Nanobody design against Legionella jordanis cytochrome c5

The target is cytochrome c5 from Legionella jordanis, and the chain used here may be one domain of the protein. The site is mostly helical surface, with loops at its edges.

Target sequence: MHLRILPLIIGSVLAYTTSAATHHPQEFLKNIQGSKNEGEQIVQHFCSNCHAEQPMIVIGAPRMNQKEDWEPRIKNGVSVVMQHTIEGVGAMPPRGGCFECSDQQLILAIIAMLPKEFKESFSTALEKSNSK

Starting nanobody (VHH): EVQLVESGGGLVQAGGSLRLSCAASGRTSSTFYMGWFRQAPGKERTFVARISLVLGRTYYADSVKGRFTISRDNAKNTVYLQMNSLKPEDTAIYYCAAKLLFRPSDEFDYWGQGTQVTVSS

Predicted starting complex, target first:
């Protein structure tokens, strides 16, 4: 006697592949490019564990908006700040670990972390270092 | 390794307007300035305008201030030159150029092939 009926239960596998997209920082960076808060979003995504006002990782990184943390770094000059960001320094990895970030995006992130009183002077010094 | 493609040139009557576009592609991650230069026949190439891609600050040659406006769309890696109140002396090949961050020269590093703008009287 042939058993003819296998119960075929086809569950639709709604594969939520969105978890694979969250491992692709290129898509995140592309999506935020040009937004008014682009720098802040980069800081929140890649930098805040060490640079937040209350960092999860306490290693002496300059904290967001803290004048006493940033003033000594700013005094070394814009070129030194950029070099340390791109190449790394001490416990800070090259590019803050965001190898997918453009140099433009790294500049926006730095400006977002600076105390308000330093944002304009940093930007002006950066312009002078790139024009002549 | 950065490619620049200009568009929007053409023939226009004096007093008219044109809008040039420059699309950047390739390894644009270190581009700090984009700008426009122009070269009339038999003349040296001269600066027209530039914009900081990060800071949005703009700079113009005196001959175009108040008539030309440079702008950017960073999401498209594109820079625009809006040219109003055009004069016959604006007739030239217009070149897009890009300058990389922290290059030691004042010269721009990459150049487009140019687009012709002709202003008839």
């Amino acid at each position: 006697m042939h058993l003819r009926i296998l119960p075929l239960i086809i569950g639709s596998v709604l594969a939520y592949t969105t978890s694979a997209a969250t491992h692709h920082p290129q898509e995140f960076l592309k999506n935020i490019q040009g937004s008014k808060n682009e720098g802040e979003q980069i800081v929140q995504h890649f930098c805040s564990n060490c640079h937040a006002e209350q960092p999860m990782i306490v290693i002496g990184a300059p904290r967001m908006n803290q004048k006493e943390d940033w003033e000594p770094r700013i005094k070394n000059g814009v070129s030194v700040v950029m070099q340390h960001t791109i190449e790394g320094v001490g416990a800070m990895p090259p590019r803050g670990g965001c190898f997918e970030c453009s140099d433009q995006q790294l500049i926006l992130a730095i400006i977002a972390m600076l105390p308000k009183e330093f944002k304009e002077s940093f930007s002006t010094a950066l312009e002078k270092s790139n024009s002549k | 390794e950065v490619q620049l493609v200009e568009s929007g040139g053409g023939l226009v009557q004096a007093g008219g307007s044109l809008r040039l576009s420059c699309a950047a592609s390739g390894r644009t991650s270190s581009t700090f300035y984009m700008g426009w230069f122009r070269q009339a026949p038999g003349k040296e190439r001269t600066f027209v305008a530039r914009i900081s891609l990060v800071l949005g600050r703009t700079y113009y040659a005196d001959s175009v201030k108040g008539r030309f406006t440079i702008s950017r769309d960073n999401a498209k890696n594109t820079v625009y030159l809006q040219m109003n109140s055009l004069k016959p002396e604006d007739t030239a090949i217009y070149y897009c150029a890009a300058k990389l961050l922290f290059r030691p020269s004042d010269e721009f590093d990459y150049w487009g092939q140019g687009t012709q703008v002709t202003v008839s009287s």

Residues are numbered sequentially along each chain. All structures and changes in binding described here are computed, not measured.

At the start, the binder's CDR1 hydrogen-bonds to target D103 and Q104, CDR2 lies along the target helix bearing S123 and E127, and CDR3 reaches target M82, I107, N130 and K132. Each mutant is made from the best design so far and compared with it.

If F32V/Y59H is applied to the binder, binding is predicted to go down. Binder F32 rests against target I107, L126, E127 and N130, and Y59 hydrogen-bonds to target E127. The mutant has no reliable modelled pose. Both new side chains are shorter and may fall short of these partners, but either could be responsible. Neither is kept.

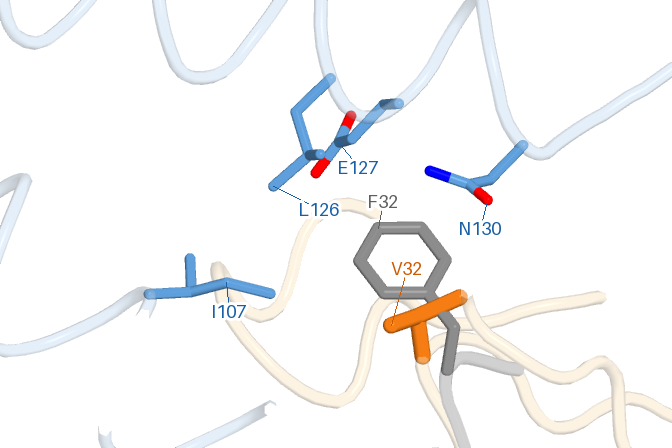
F32V near target I107, L126, E127 and N130, with the old side chain gray, the new one orange and target residues blue. Only one of the repeated predictions is pictured each time, with dashes for its possible hydrogen bonds; the discussion ignores those that don't recur across predictions.

L55F/L100V likely disfavors complex formation. Binder L55 in CDR2 lies against target S123 and E127, while L100 in CDR3 only grazes target N130. The mutant cannot be placed with confidence and is dropped. A phenyl ring may crowd the helix, though its effect cannot be separated from that of L100V.

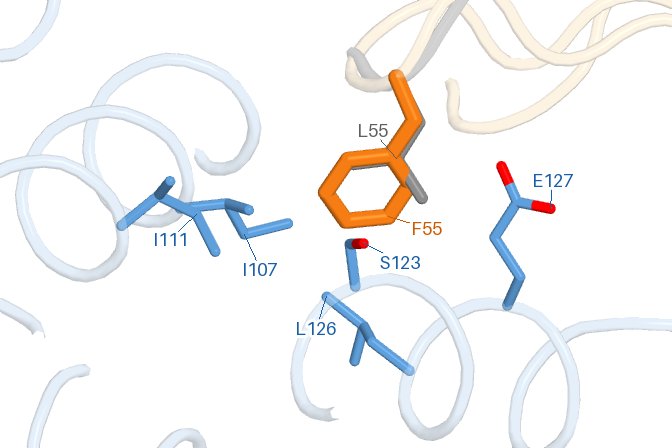
L55F with target I107, I111, S123, L126 and E127.

In the R57S/K99Y mutant, the predicted interaction with the target is greatly weakened. Binder R57 forms a salt bridge with target E120, hydrogen-bonds to T124 and lies along S123 and E127; binder K99 touches target N130. No dependable pose emerges. Serine probably covers too little of the helix, or tyrosine may fit poorly at 99. Both edits are discarded.

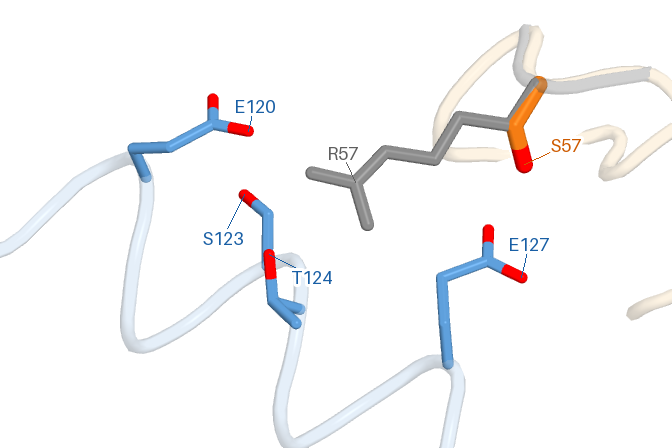
R57S, laid onto the earlier design's pose, with target E120, S123, T124 and E127.

With S52N/R57K, the predicted affinity of the binder for the target rises. Binder S52 hardly reaches target E127, whereas the longer N52 hydrogen-bonds to it. K57 keeps the salt bridge to target E120 but gives up arginine's other contacts. The new hydrogen bond is a plausible source of the gain, although neither edit is tested alone. Both are carried forward.

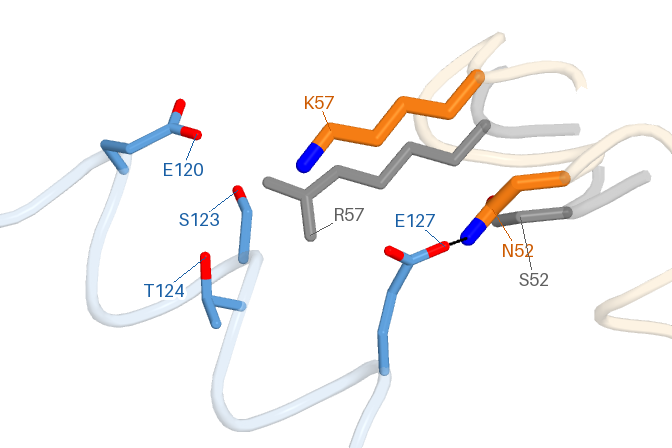
S52N/R57K with target E120, S123, T124 and E127.

The modelled interaction made by the L101D mutant loses a great deal of strength against the best design so far. Binder L101 in CDR3 sits against target D103 and I107, and with aspartate the pose becomes uncertain. The edit probably both removes nonpolar cover from I107 and puts a negative charge beside D103. Leucine stays.

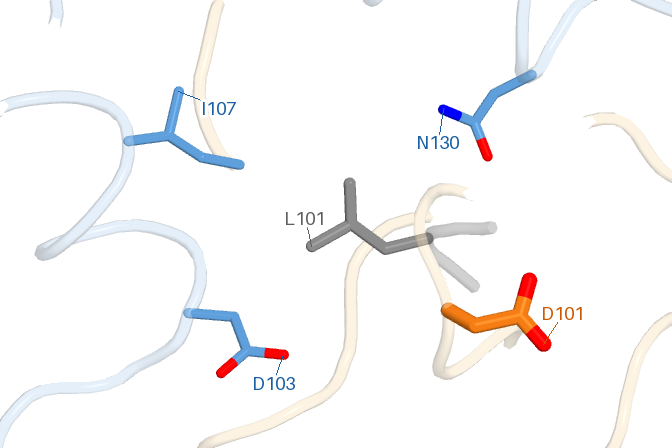
L101D with target D103, I107 and N130.

If V54A is applied, binding is expected to stay about flat. Binder V54 touches target Q104, I107 and L108, and alanine keeps all but L108. Elsewhere, binder F32 gains contact with I107, and Y33 and Y59 with target E127, which may offset the loss. With no clear gain, valine is retained.

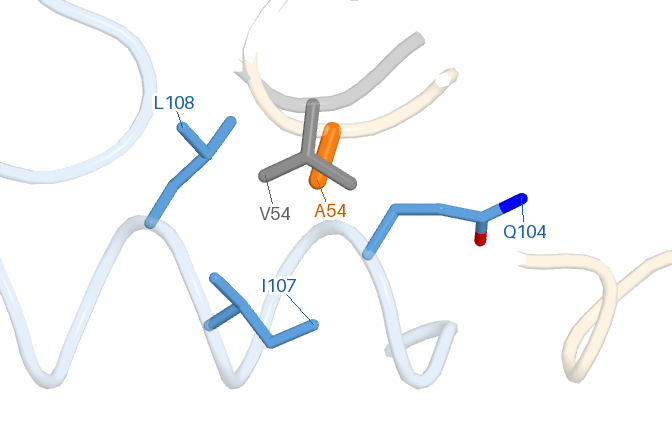
V54A with target Q104, I107 and L108.

L55I likely works against complex formation. Leucine at binder position 55 fits against target S123 and E127, but its isomer yields no trustworthy pose. Isoleucine is similarly hydrophobic and branches closer to the backbone, so shape appears to matter here. The edit is not kept.

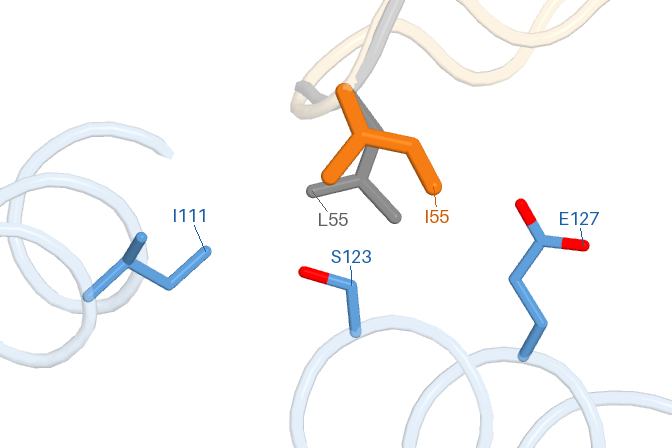
L55I with target I111, S123 and E127.

In the S29V/N52Q mutant, the computed interaction is much weakened. Binder S29 nestles against target S102 and makes backbone hydrogen bonds with D103 and Q104, while N52 bonds to target E127. The mutant's placement is uncertain. Valine may crowd the close backbone approach, and glutamine may be too long for the E127 bond. Neither edit is adopted.

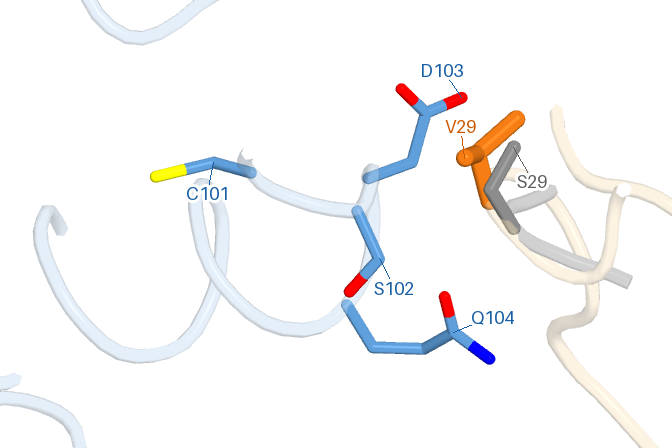
S29V with target C101, S102, D103 and Q104.

With T31L/L55T, predicted affinity falls. Binder L31 keeps the backbone hydrogen bond to target Q104 but lacks the hydroxyl for threonine's side-chain bond. The smaller T55 only brushes target S123 and E127. Binder N74 also loses its bond to target Q33, and binder F102 its contact with target L126. Both edits thin the interface and may share the cost, and both are dropped.

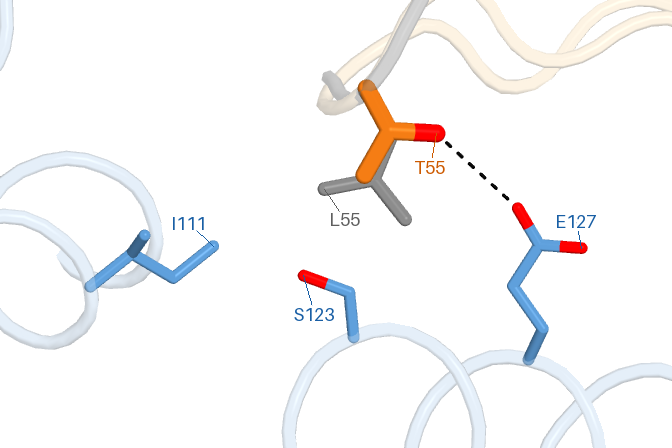
L55T with target I111, S123 and E127.

The modelled interaction made by the K57F mutant gains strength over the best design so far. The salt bridge from binder K57 to target E120 disappears, and the new ring lies against target S123 and E127. Binder F32 gains contact with target I107, and Y33 settles against E127 and hydrogen-bonds to its backbone. Covering the helix seems to be worth more than a charge pair that water can compete for. F57 is carried forward.

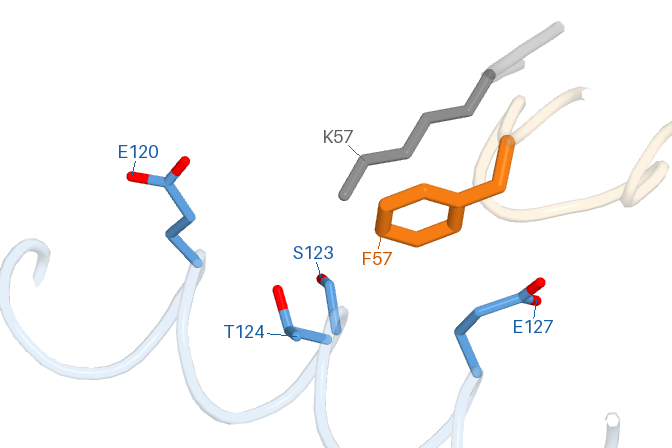
K57F with target E120, S123, T124 and E127.

If L101F is applied, binding is predicted to go down. The binder's new ring keeps leucine's contact with target I107, leaves D103 and reaches M82, L126 and N130. The contacts alone do not explain the decline, though the ring may crowd binder F32 and F102, which already use those residues. Leucine stays.

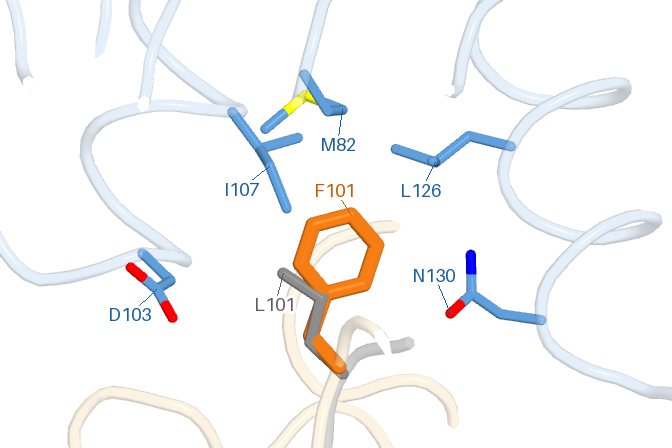
L101F with target M82, D103, I107, L126 and N130.

S29V on its own likely disfavors complex formation strongly. Binder S29 holds CDR1 close to target S102, D103 and Q104, and with valine no convincing pose is found. A branched, nonpolar side chain probably obstructs that backbone pairing. This edit could therefore account for the S29V/N52Q result, which leaves the effect of N52Q unknown. Serine is retained.

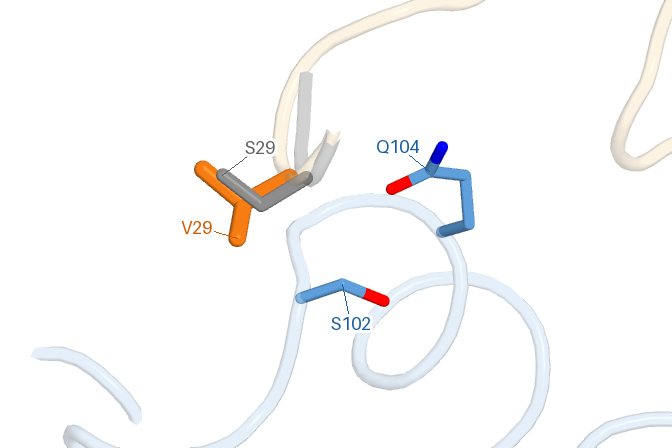
S29V with target S102 and Q104.

In the N52D/Y59Q mutant, the predicted interaction is severely weakened. Binder N52 and Y59 both hydrogen-bond to target E127, and the tyrosine also leans on it. The mutant has no reliable pose. Aspartate replaces a hydrogen-bond donor with a charge expected to repel E127, and glutamine removes the ring, so either may contribute. Neither is kept.

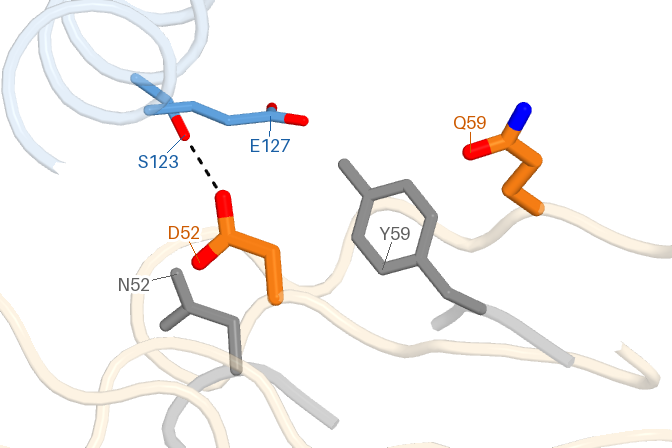
N52D/Y59Q with target S123 and E127.

With S29H/R50L, predicted affinity falls sharply. Binder H29 still touches target S102, but the backbone bonds to D103 and Q104 are gone. Binder R50 skims target S131, whereas L50 has no lasting contact, and binder Y33 loses both S131 and its bond to the E127 backbone. The loss at 29 fits a need for a small residue there, though R50L may add to the damage. Both are discarded.

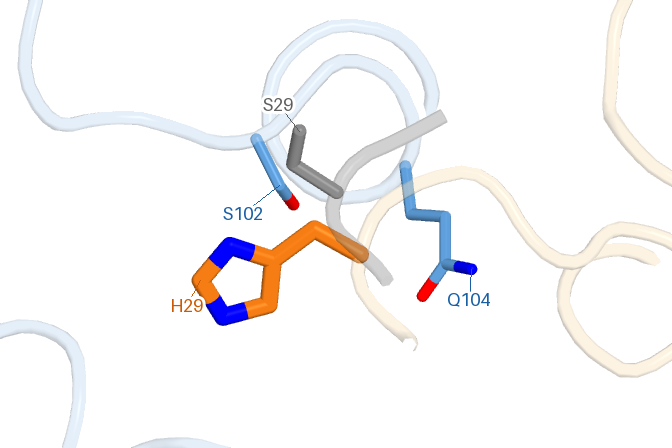
S29H with target S102 and Q104.

The modelled interaction made by the L53I/D106G mutant gains strength over the best design so far. Binder L53 has no persistent contact, and I53 just reaches target Q104. Binder G106 largely gives up aspartate's contact with target K132, which binder S105 takes over. The side-chain bond from binder T31 to Q104 and the contact of L55 with target E127 are lost. These shifts do not clearly explain the gain, although glycine may let CDR3 settle differently. Both edits are kept.

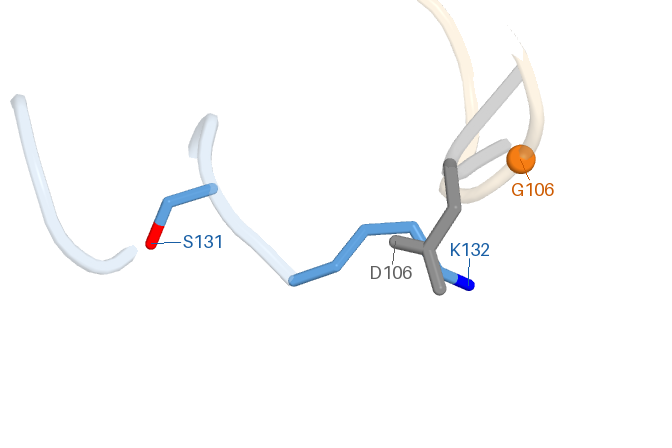
D106G with target S131 and K132.

This last mutant is the best design overall. It carries S52N/L53I/R57F/D106G relative to the start, is predicted to bind far better, and has a confidently modelled interface.

Final sequence: EVQLVESGGGLVQAGGSLRLSCAASGRTSSTFYMGWFRQAPGKERTFVARINIVLGFTYYADSVKGRFTISRDNAKNTVYLQMNSLKPEDTAIYYCAAKLLFRPSGEFDYWGQGTQVTVSS

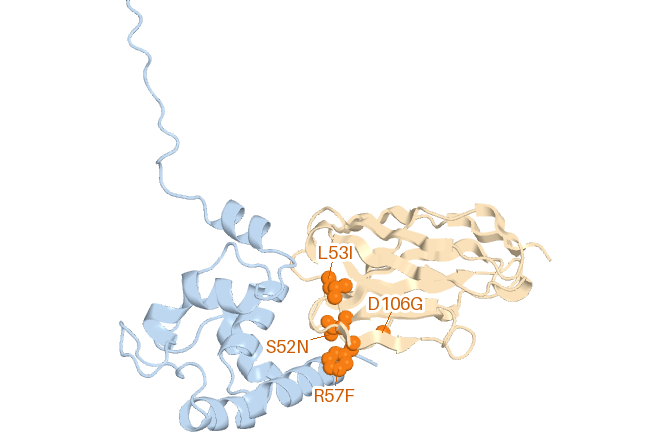
The final complex, with the target pale blue, the binder pale orange and side chains that differ from the start as orange spheres.

The predictions favor a binder whose CDR1, from T28 to T31, hydrogen-bonds closely with target D103 and Q104. Position 29 appears to need a small residue such as serine, rather than valine or histidine. Target I107 is covered by binder F32, V54 and L101. Alanine is tolerated at 54, but 101 prefers leucine to an acid or a larger ring.

Along the other helix, the predictions favor leucine at binder 55, where even isoleucine costs, and phenylalanine at 57 over a lysine paired with target E120. Target E127 is met by neutral hydrogen-bond donors, binder Y33 and N52, and an acid beside it is probably best avoided. Binder F102 and S105 hold target M82, N130 and K132, while I53 and G106 are supported only as a pair.